# A Minibinder Against DsbG

The site on DsbG, a bacterial thiol:disulfide interchange protein, poses a problem of mixed chemistry. Its strands and helices carry aromatic and aliphatic side chains beside charged and polar ones. A binder must cover nonpolar surface without stripping polar groups of water and leaving them unpaired.

The target sequence is: MDARWQPDAKQIIYTFTDPNCPYCHRFRTQASPWIDAGLVQFRHIVVGILAPSSLEKAAVILASEDPEKALGINRERHSKGGIKIDKELVAKGTALVEENNKLMRSLGLFATPSSYYFDEKGDIQSIQGLPQGKMFATVMGSPKPK

The first baseline is a 75-residue minibinder: QDEFPLPPVGASLSDAELEELAEQAAKLYKEIERESDDDDGGSAKSKQLKKQLAFLLAILAYYSVRRRRRRRRRR

Backbone model:
């Protein structure tokens, strides 16, 4: 599939994610086989709700040139306190995080990850929390690649 | 390299498409308010509309970061 293989066939998952959330970390890690195979893309709505430092980390991420890359750095540093705080980036990003926090509350979502995905019929579905069992591949939109 | 593959070109939304989504979200919001007044807020239609709105709002939130917040002058 030359010009048409991506992204028309790819599952796209919009997920509310807190930089300190252990389940968010596990969700992204468990999804790596699909992501590495080009079958799934995560689009993270970064929030700062779980711990005192969540707002600052989320602000740094959202103020970065490439927020998804910054979130990746945060994930790589999971056991080392996450992404490092930069006061200038915190100042730039705080309002964006607060807007995402407000959106998440207004949607009645109080836990991360909270995700939206396309089912096999192409309809939007939602799930709160880490998908369990068979639901994981359902959310990914395909069987686990080899 | 990023831990997340970059979105393919076809997955990106233009500013015009984002504006259309924002208009659709506003219409859905009004529709949901009207439905909440008329039923228990748990009908199948109401739940479907809320899910669609949540999805549109999640998309809009995701893309707002890509354009970076800037101070806007008053019009």
């Amino acid at each position: 599939m030359d010009a048409r293989w991506q992204p028309d066939a790819k599952q796209i998952i919009y997920t509310f994610t807190d930089p300190n959330c252990p389940y968010c970390h596990r969700f992204r890690t468990q999804a790596s086989p699909w992501i590495d195979a080009g079958l799934v893309q995560f689009r993270h709505i970064v929030v700062g709700i779980l711990a005192p430092s969540s707002l600052e980390k989320a602000a740094v991420i959202l103020a970065s040139e490439d927020p998804e890359k910054a979130l990746g750095i945060n994930r790589e540093r999971h056991s080392k306190g996450g992404i490092k705080i930069d006061k200038e980036l915190v100042a730039k990003g705080t309002a964006l995080v607060e807007e995402n926090n407000k959106l998440m509350r207004s949607l009645g979502l109080f836990a991360t990850p909270s995700s939206y995905y396309f089912d096999e019929k192409g309809d939007i579905q939602s799930i709160q929390g880490l998908p369990q069992g068979k639901m994981f591949a359902t959310v990914m939109g395909s069987p686990k690649p080899k | 390299q990023d831990e997340f593959p970059l979105p393919p070109v076809g997955a990106s939304l233009s500013d015009a498409e984002l504006e259309e989504l924002a208009e659709q979200a506003a219409k859905l919001y009004k529709e949901i308010e009207r439905e909440s007044d008329d039923d228990d807020g748990g009908s199948a239609k109401s739940k479907q509309l809320k899910k669609q709105l949540a999805f549109l709002l999640a998309i809009l939130a995701y893309y707002s970061v890509r354009r970076r917040r800037r101070r806007r002058r008053r019009r």

Each mutant is made from and compared with the baseline, the best design so far. All structures and outcomes here are computed predictions, unverified by measurement.

## G10I and K51H

With G10I and K51H, predicted affinity falls far below the baseline. The binder's Lys51, on its second helix, lies against target Ile124 and hydrogen-bonds to Gln125, while its loop residue Gly10 has no regular partner. Histidine may lack lysine's reach, but the mutant cannot be placed reliably, and either mutation could be responsible.

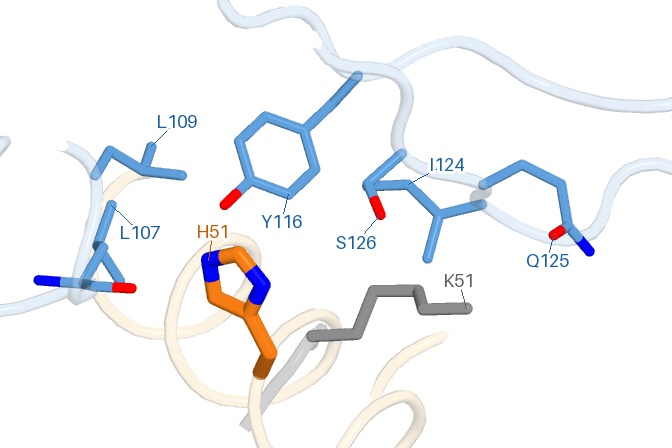
K51H is shown with the old side chain gray, the new one orange, and target residues, including Ile124 and Gln125, blue. Each close-up shows one of several predicted models, with close polar atoms joined by dashes; a bond that most other predictions lack is treated as absent in the text.

## A54L and Y62H

For A54L and Y62H, computed affinity is down. The binder adopts another pose, in which Leu54 keeps target Leu107 but loses Tyr116. Binder Tyr62 meets target Tyr14, Arg43 and Glu68, whereas histidine holds none of them, a plausible source of the decline.

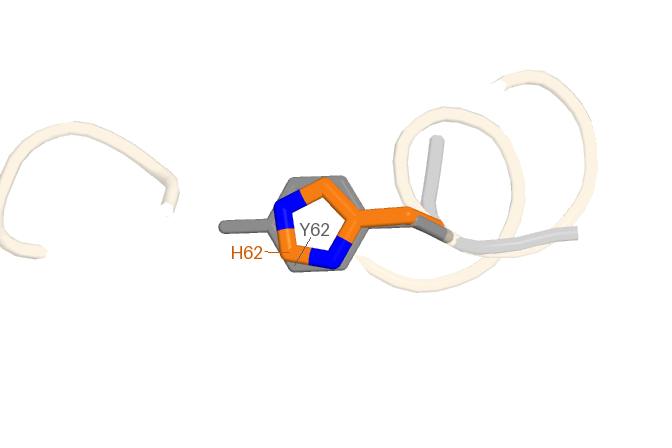
Y62H is shown with the old binder superposed on the new pose and no target residue near enough to draw.

## P5M and P7N

The binder is altered by P5M and P7N, and its predicted grip loosens. Neither proline engages the target consistently. Both replacements reach target Leu62, and methionine adds His44, Val46, Pro67 and Leu71. These contacts come with a different pose, perhaps because the loop loses rigidity.

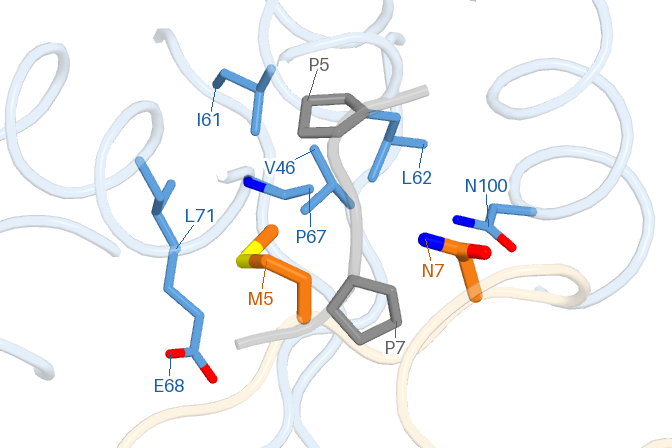
P5M and P7N appear near target Val46, Leu62 and Pro67, with the old binder superposed on the new pose.

## D2Y, A11L and V65F

With D2Y, A11L and V65F, modelled affinity decreases. Binder position 11 trades a backbone hydrogen bond to target Arg43 for packing against Tyr14 and Arg43. In the changed pose, position 65 loses target Leu62 and position 2 stays free. Either lost interaction may matter.

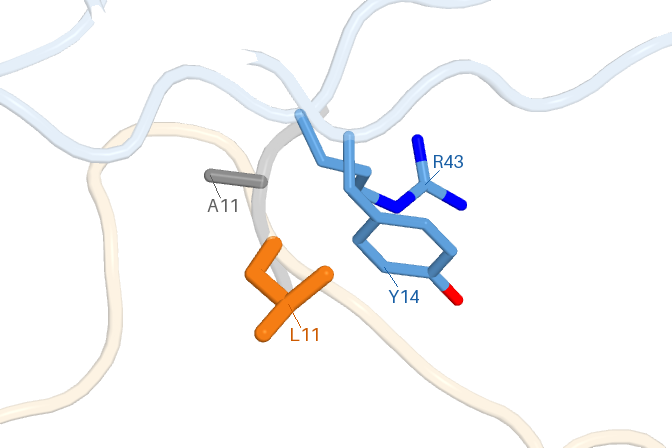
A11L appears beside target Tyr14 and Arg43, with the old binder superposed on the new pose.

## P5Q and F55P

For P5Q and F55P, predicted affinity is about level. Binder position 5 stays unengaged, while position 55 keeps target Ile124 and exchanges Tyr14 and Phe118 for Tyr116. The binder also loses Lys51's hydrogen bond and Ala58's contact with target Ile45. The contacts do not explain this tolerance, especially as proline usually strains a helix. The baseline stands.

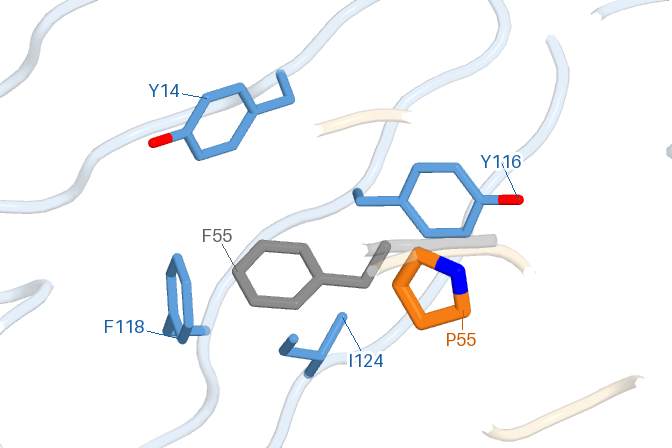
F55P is shown among target Tyr14, Tyr116, Phe118 and Ile124.

## P8E and F55M

The binder is altered by P8E and F55M, and its modelled grip tightens. Met55 retains target Tyr14, Phe118 and Ile124 and adds Tyr116, suggesting that a flexible thioether fits well among these rings. The pose shifts, and binder Gln48 hydrogen-bonds to the backbone of target Ile124. Binder Gln52 settles against the same residue, and binder Tyr62 hydrogen-bonds to target Glu68. Position 8 has no lasting partner, though it may influence the loop. Both mutations enter the baseline.

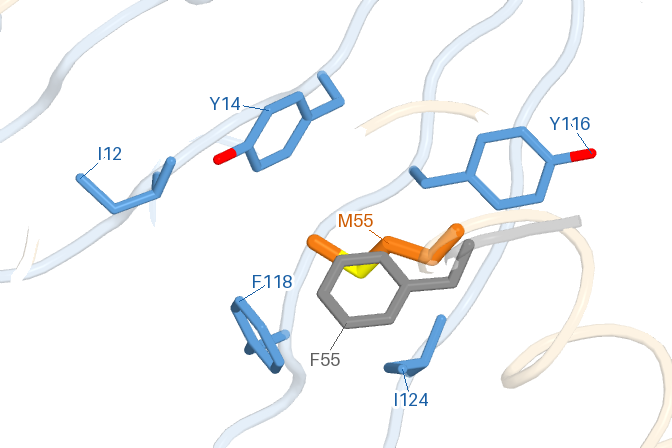
F55M is shown among target Ile12, Tyr14, Tyr116, Phe118 and Ile124.

## I59F and Y62A

With I59F and Y62A, expected affinity drops sharply. No dependable pose emerges. Alanine removes the phenol that spans target Tyr14, Arg43, His44 and Glu68, while phenylalanine may crowd the place where binder Ile59 meets target Tyr14.

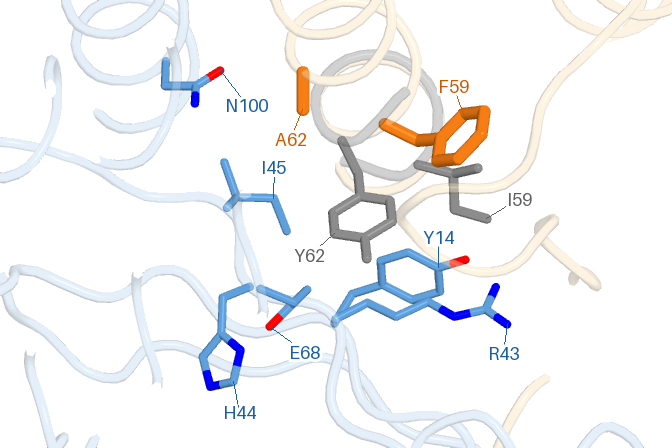
Y62A and I59F are overlaid on the earlier pose near target Tyr14, Arg43 and Glu68.

## L6I and P7M

For L6I and P7M, computed affinity is far down. In the baseline, binder Leu6 touches target Ile12, and the backbone of binder Pro7 hydrogen-bonds to target Arg43. Altered branching and the loss of proline's ring may disturb this loop, although the mutant's placement is too uncertain to tell.

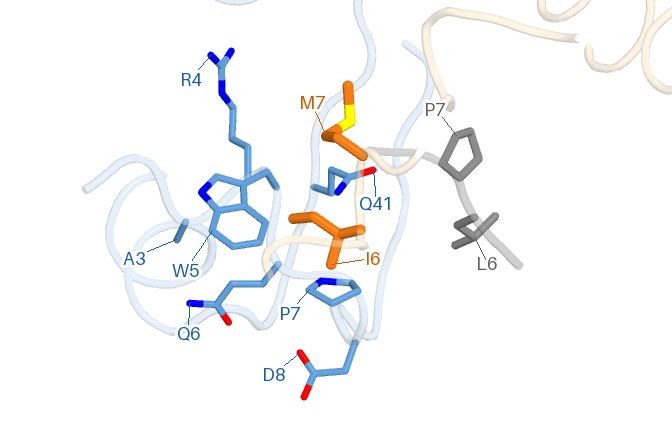
L6I and P7M are overlaid on the earlier pose near target Trp5, Asp8 and Gln41.

## V9L and A11E

The binder is altered by V9L and A11E, and its predicted grip strengthens. Binder Val9 rests against target Gln41, whereas Leu9 offers a backbone hydrogen bond to target Arg43. Position 11 is unengaged before and after, and binder Tyr62 loses its hydrogen bond to target Glu68. A better-seated loop may outweigh that loss. Both mutations carry forward.

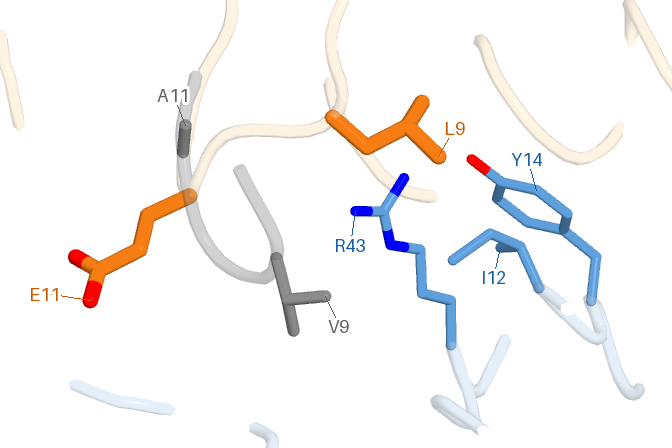
V9L and A11E appear near target Ile12, Tyr14 and Arg43, with the old binder superposed on the new pose.

## L9A and R66M

With L9A and R66M, predicted affinity falls below the baseline. Binder position 9 gives up its backbone bond to target Arg43 and touches Ile12 instead, so the side chain may help to position the main chain. Position 66 also draws back from target Pro67, which methionine only grazes.

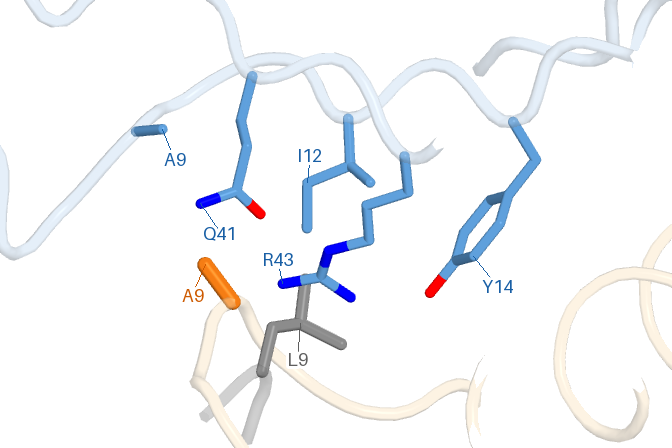
L9A is shown near target Ile12, Gln41 and Arg43.

## K51E and A61M

For K51E and A61M, modelled affinity is steeply down. The binding geometry is unresolved. Glutamate reverses the charge of the lysine that hydrogen-bonds to target Gln125. Methionine may not fit where binder Ala61 lightly brushes target Ile45, Asn100 and Leu103.

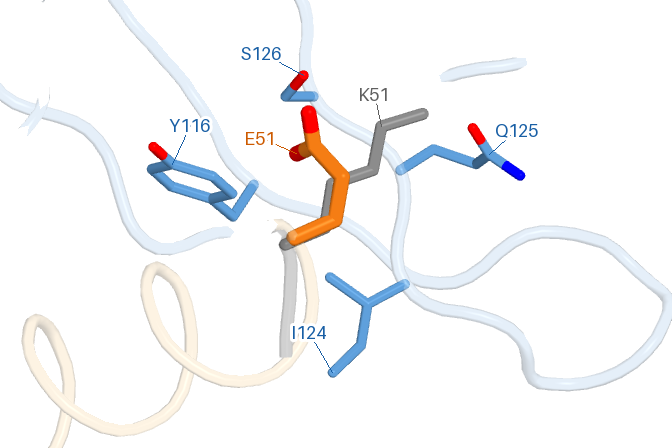
K51E is overlaid on the earlier pose near target Ile124 and Gln125.

## A58L, I59A and Y62W

The binder is altered by A58L, I59A and Y62W, and its expected grip is essentially unchanged. Leu58 adds target Tyr14 and Tyr116 to alanine's partners, Phe16 and Ile45. Binder Ala59 keeps target Tyr14, binder Trp62 exchanges target Glu68 for Ile45, and binder Met55 gains target Tyr117. Why broader packing brings no advantage is unclear, and the baseline stays.

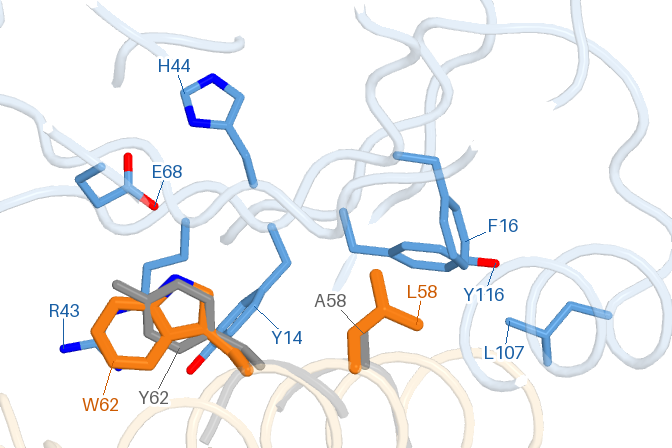
Y62W and A58L are shown among target Tyr14, Phe16, Arg43 and Tyr116.

## F4Y, L9I and M55F

With F4Y, L9I and M55F, computed affinity decreases. Position 4 remains free, and Phe55 meets the same partners as methionine. Binder Ile9 touches target Lys10 instead of bonding to Arg43, and binder Gln52 leaves target Ile124. These losses may outweigh a new salt bridge from binder Arg68 to target Glu99.

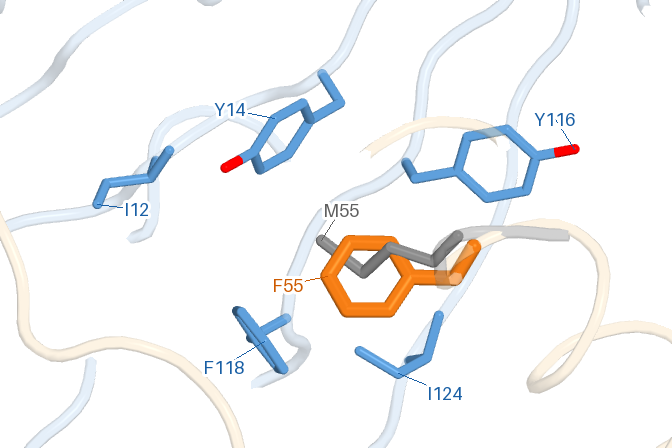
M55F is shown among target Tyr14, Tyr116, Phe118 and Ile124.

## F4E, M55N and I59Y

For F4E, M55N and I59Y, predicted affinity is far lower. No trustworthy pose is found. Binder Phe4 has no stable contact to lose, but asparagine would put a short polar amide among the target's aromatic rings, and tyrosine at 59 may crowd target Tyr14.

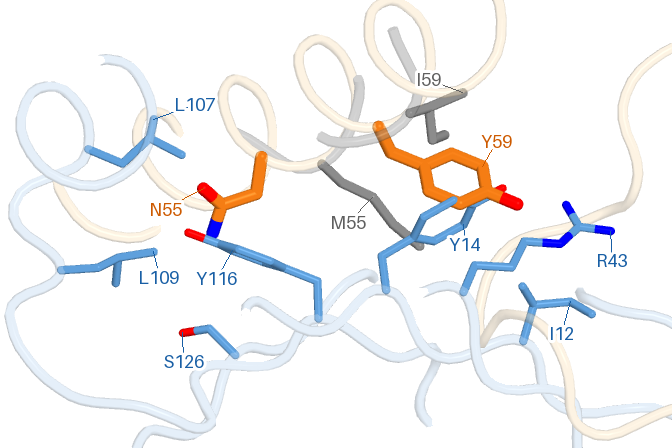
M55N and I59Y are overlaid on the earlier pose near target Tyr14, Arg43 and Tyr116.

## L9F and A61L

The binder is altered by L9F and A61L, and its modelled grip loosens greatly. Its position is uncertain. Phenylalanine could upset the loop's backbone bond to target Arg43, and leucine could overfill alanine's space beside target Ile45 and Leu103.

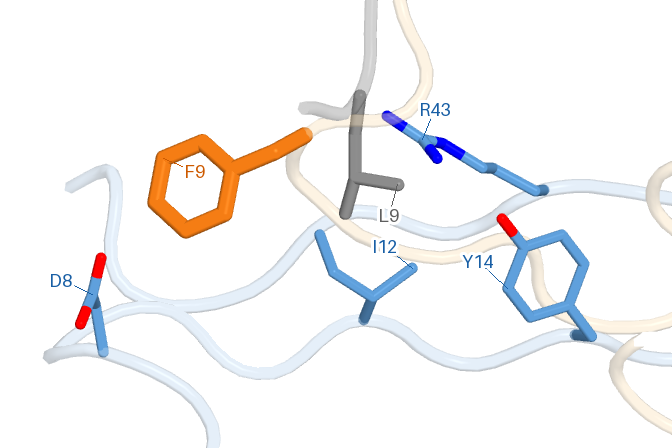
L9F is overlaid on the earlier pose near target Ile12, Tyr14 and Arg43.

## A61K and R69Q

With A61K and R69Q, expected affinity falls far below the baseline. In place of alanine's light contacts, Lys61 forms a salt bridge with target Glu99 and lies against Leu103. Previously free, position 69 hydrogen-bonds to the backbone of target Leu62. These gains do not explain the result, though bulk at 61 may again be costly.

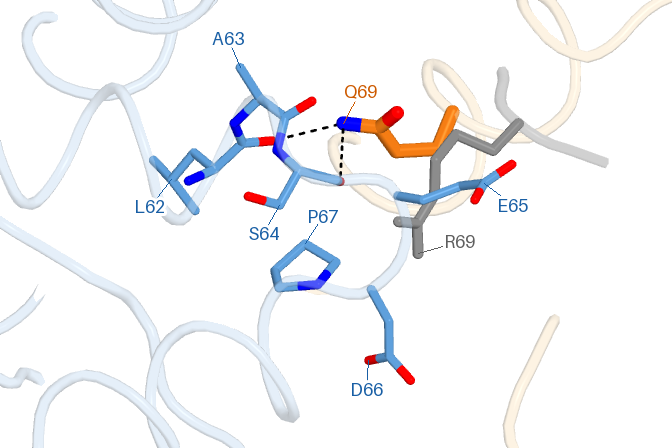
R69Q is shown near target Leu62, Ala63 and Pro67.

## L57Q, A58L and I59A

For L57Q, A58L and I59A, predicted affinity is up. Gln57 keeps target Leu103, and Ala59 keeps target Tyr14. Leu58 extends beyond target Phe16 and Ile45 to Tyr14, Leu103 and Tyr116. Binder Met55 and Val65 gain target Tyr117 and Pro67 respectively, while binder Tyr62 leaves target Glu68.

Moving bulk from 59 to 58 plausibly fills the nonpolar surface better. Yet the same pair gives no gain alongside Y62W, so Gln57 or the retained Tyr62 probably matters too. All three mutations are kept.

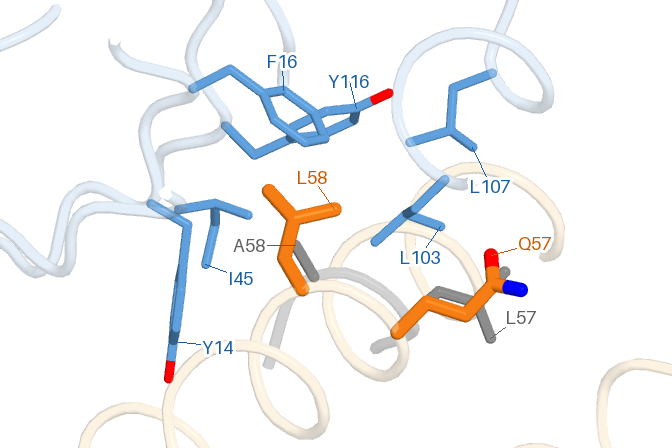
A58L and L57Q are shown among target Tyr14, Phe16, Ile45, Leu103 and Tyr116.

## The resulting design

The best design combines P8E, V9L, A11E, F55M, L57Q, A58L and I59A. Its predicted binding is far better than at the start, and its interface is modelled with confidence.

Its sequence is: QDEFPLPELGESLSDAELEELAEQAAKLYKEIERESDDDDGGSAKSKQLKKQLAMLQLALAYYSVRRRRRRRRRR

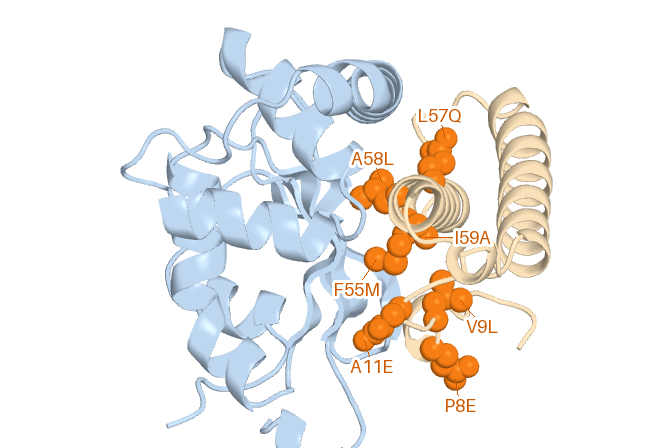
The final complex shows the target in pale blue, the binder in pale orange, and side chains changed from the start as orange spheres.

## What DsbG asks of a binder

The predictions favor a helix across the target's nonpolar surface and a loop whose backbone, at binder positions 6 and 9, hydrogen-bonds to target Arg43. Because every mutant carries several changes, individual preferences remain inferences.

At the center, the favored side chains are a flexible, nonpolar methionine at 55, against target Tyr14, Tyr116, Phe118 and Ile124, and a leucine at 58 that reaches target Phe16 and Ile45. Alanines at 59 and 61 leave room, and a large aromatic at 62 covers target Tyr14 and Arg43. At the edges, the predictions favor leucine at 9 and a lysine at 51 that donates a hydrogen bond to target Gln125.

They disfavor designs with bulk at 61, aromatic rings at 59, smaller residues at 62, asparagine at 55, or replacements for binder Pro7 and Lys51. On this surface, added contacts alone do not ensure stronger predicted binding.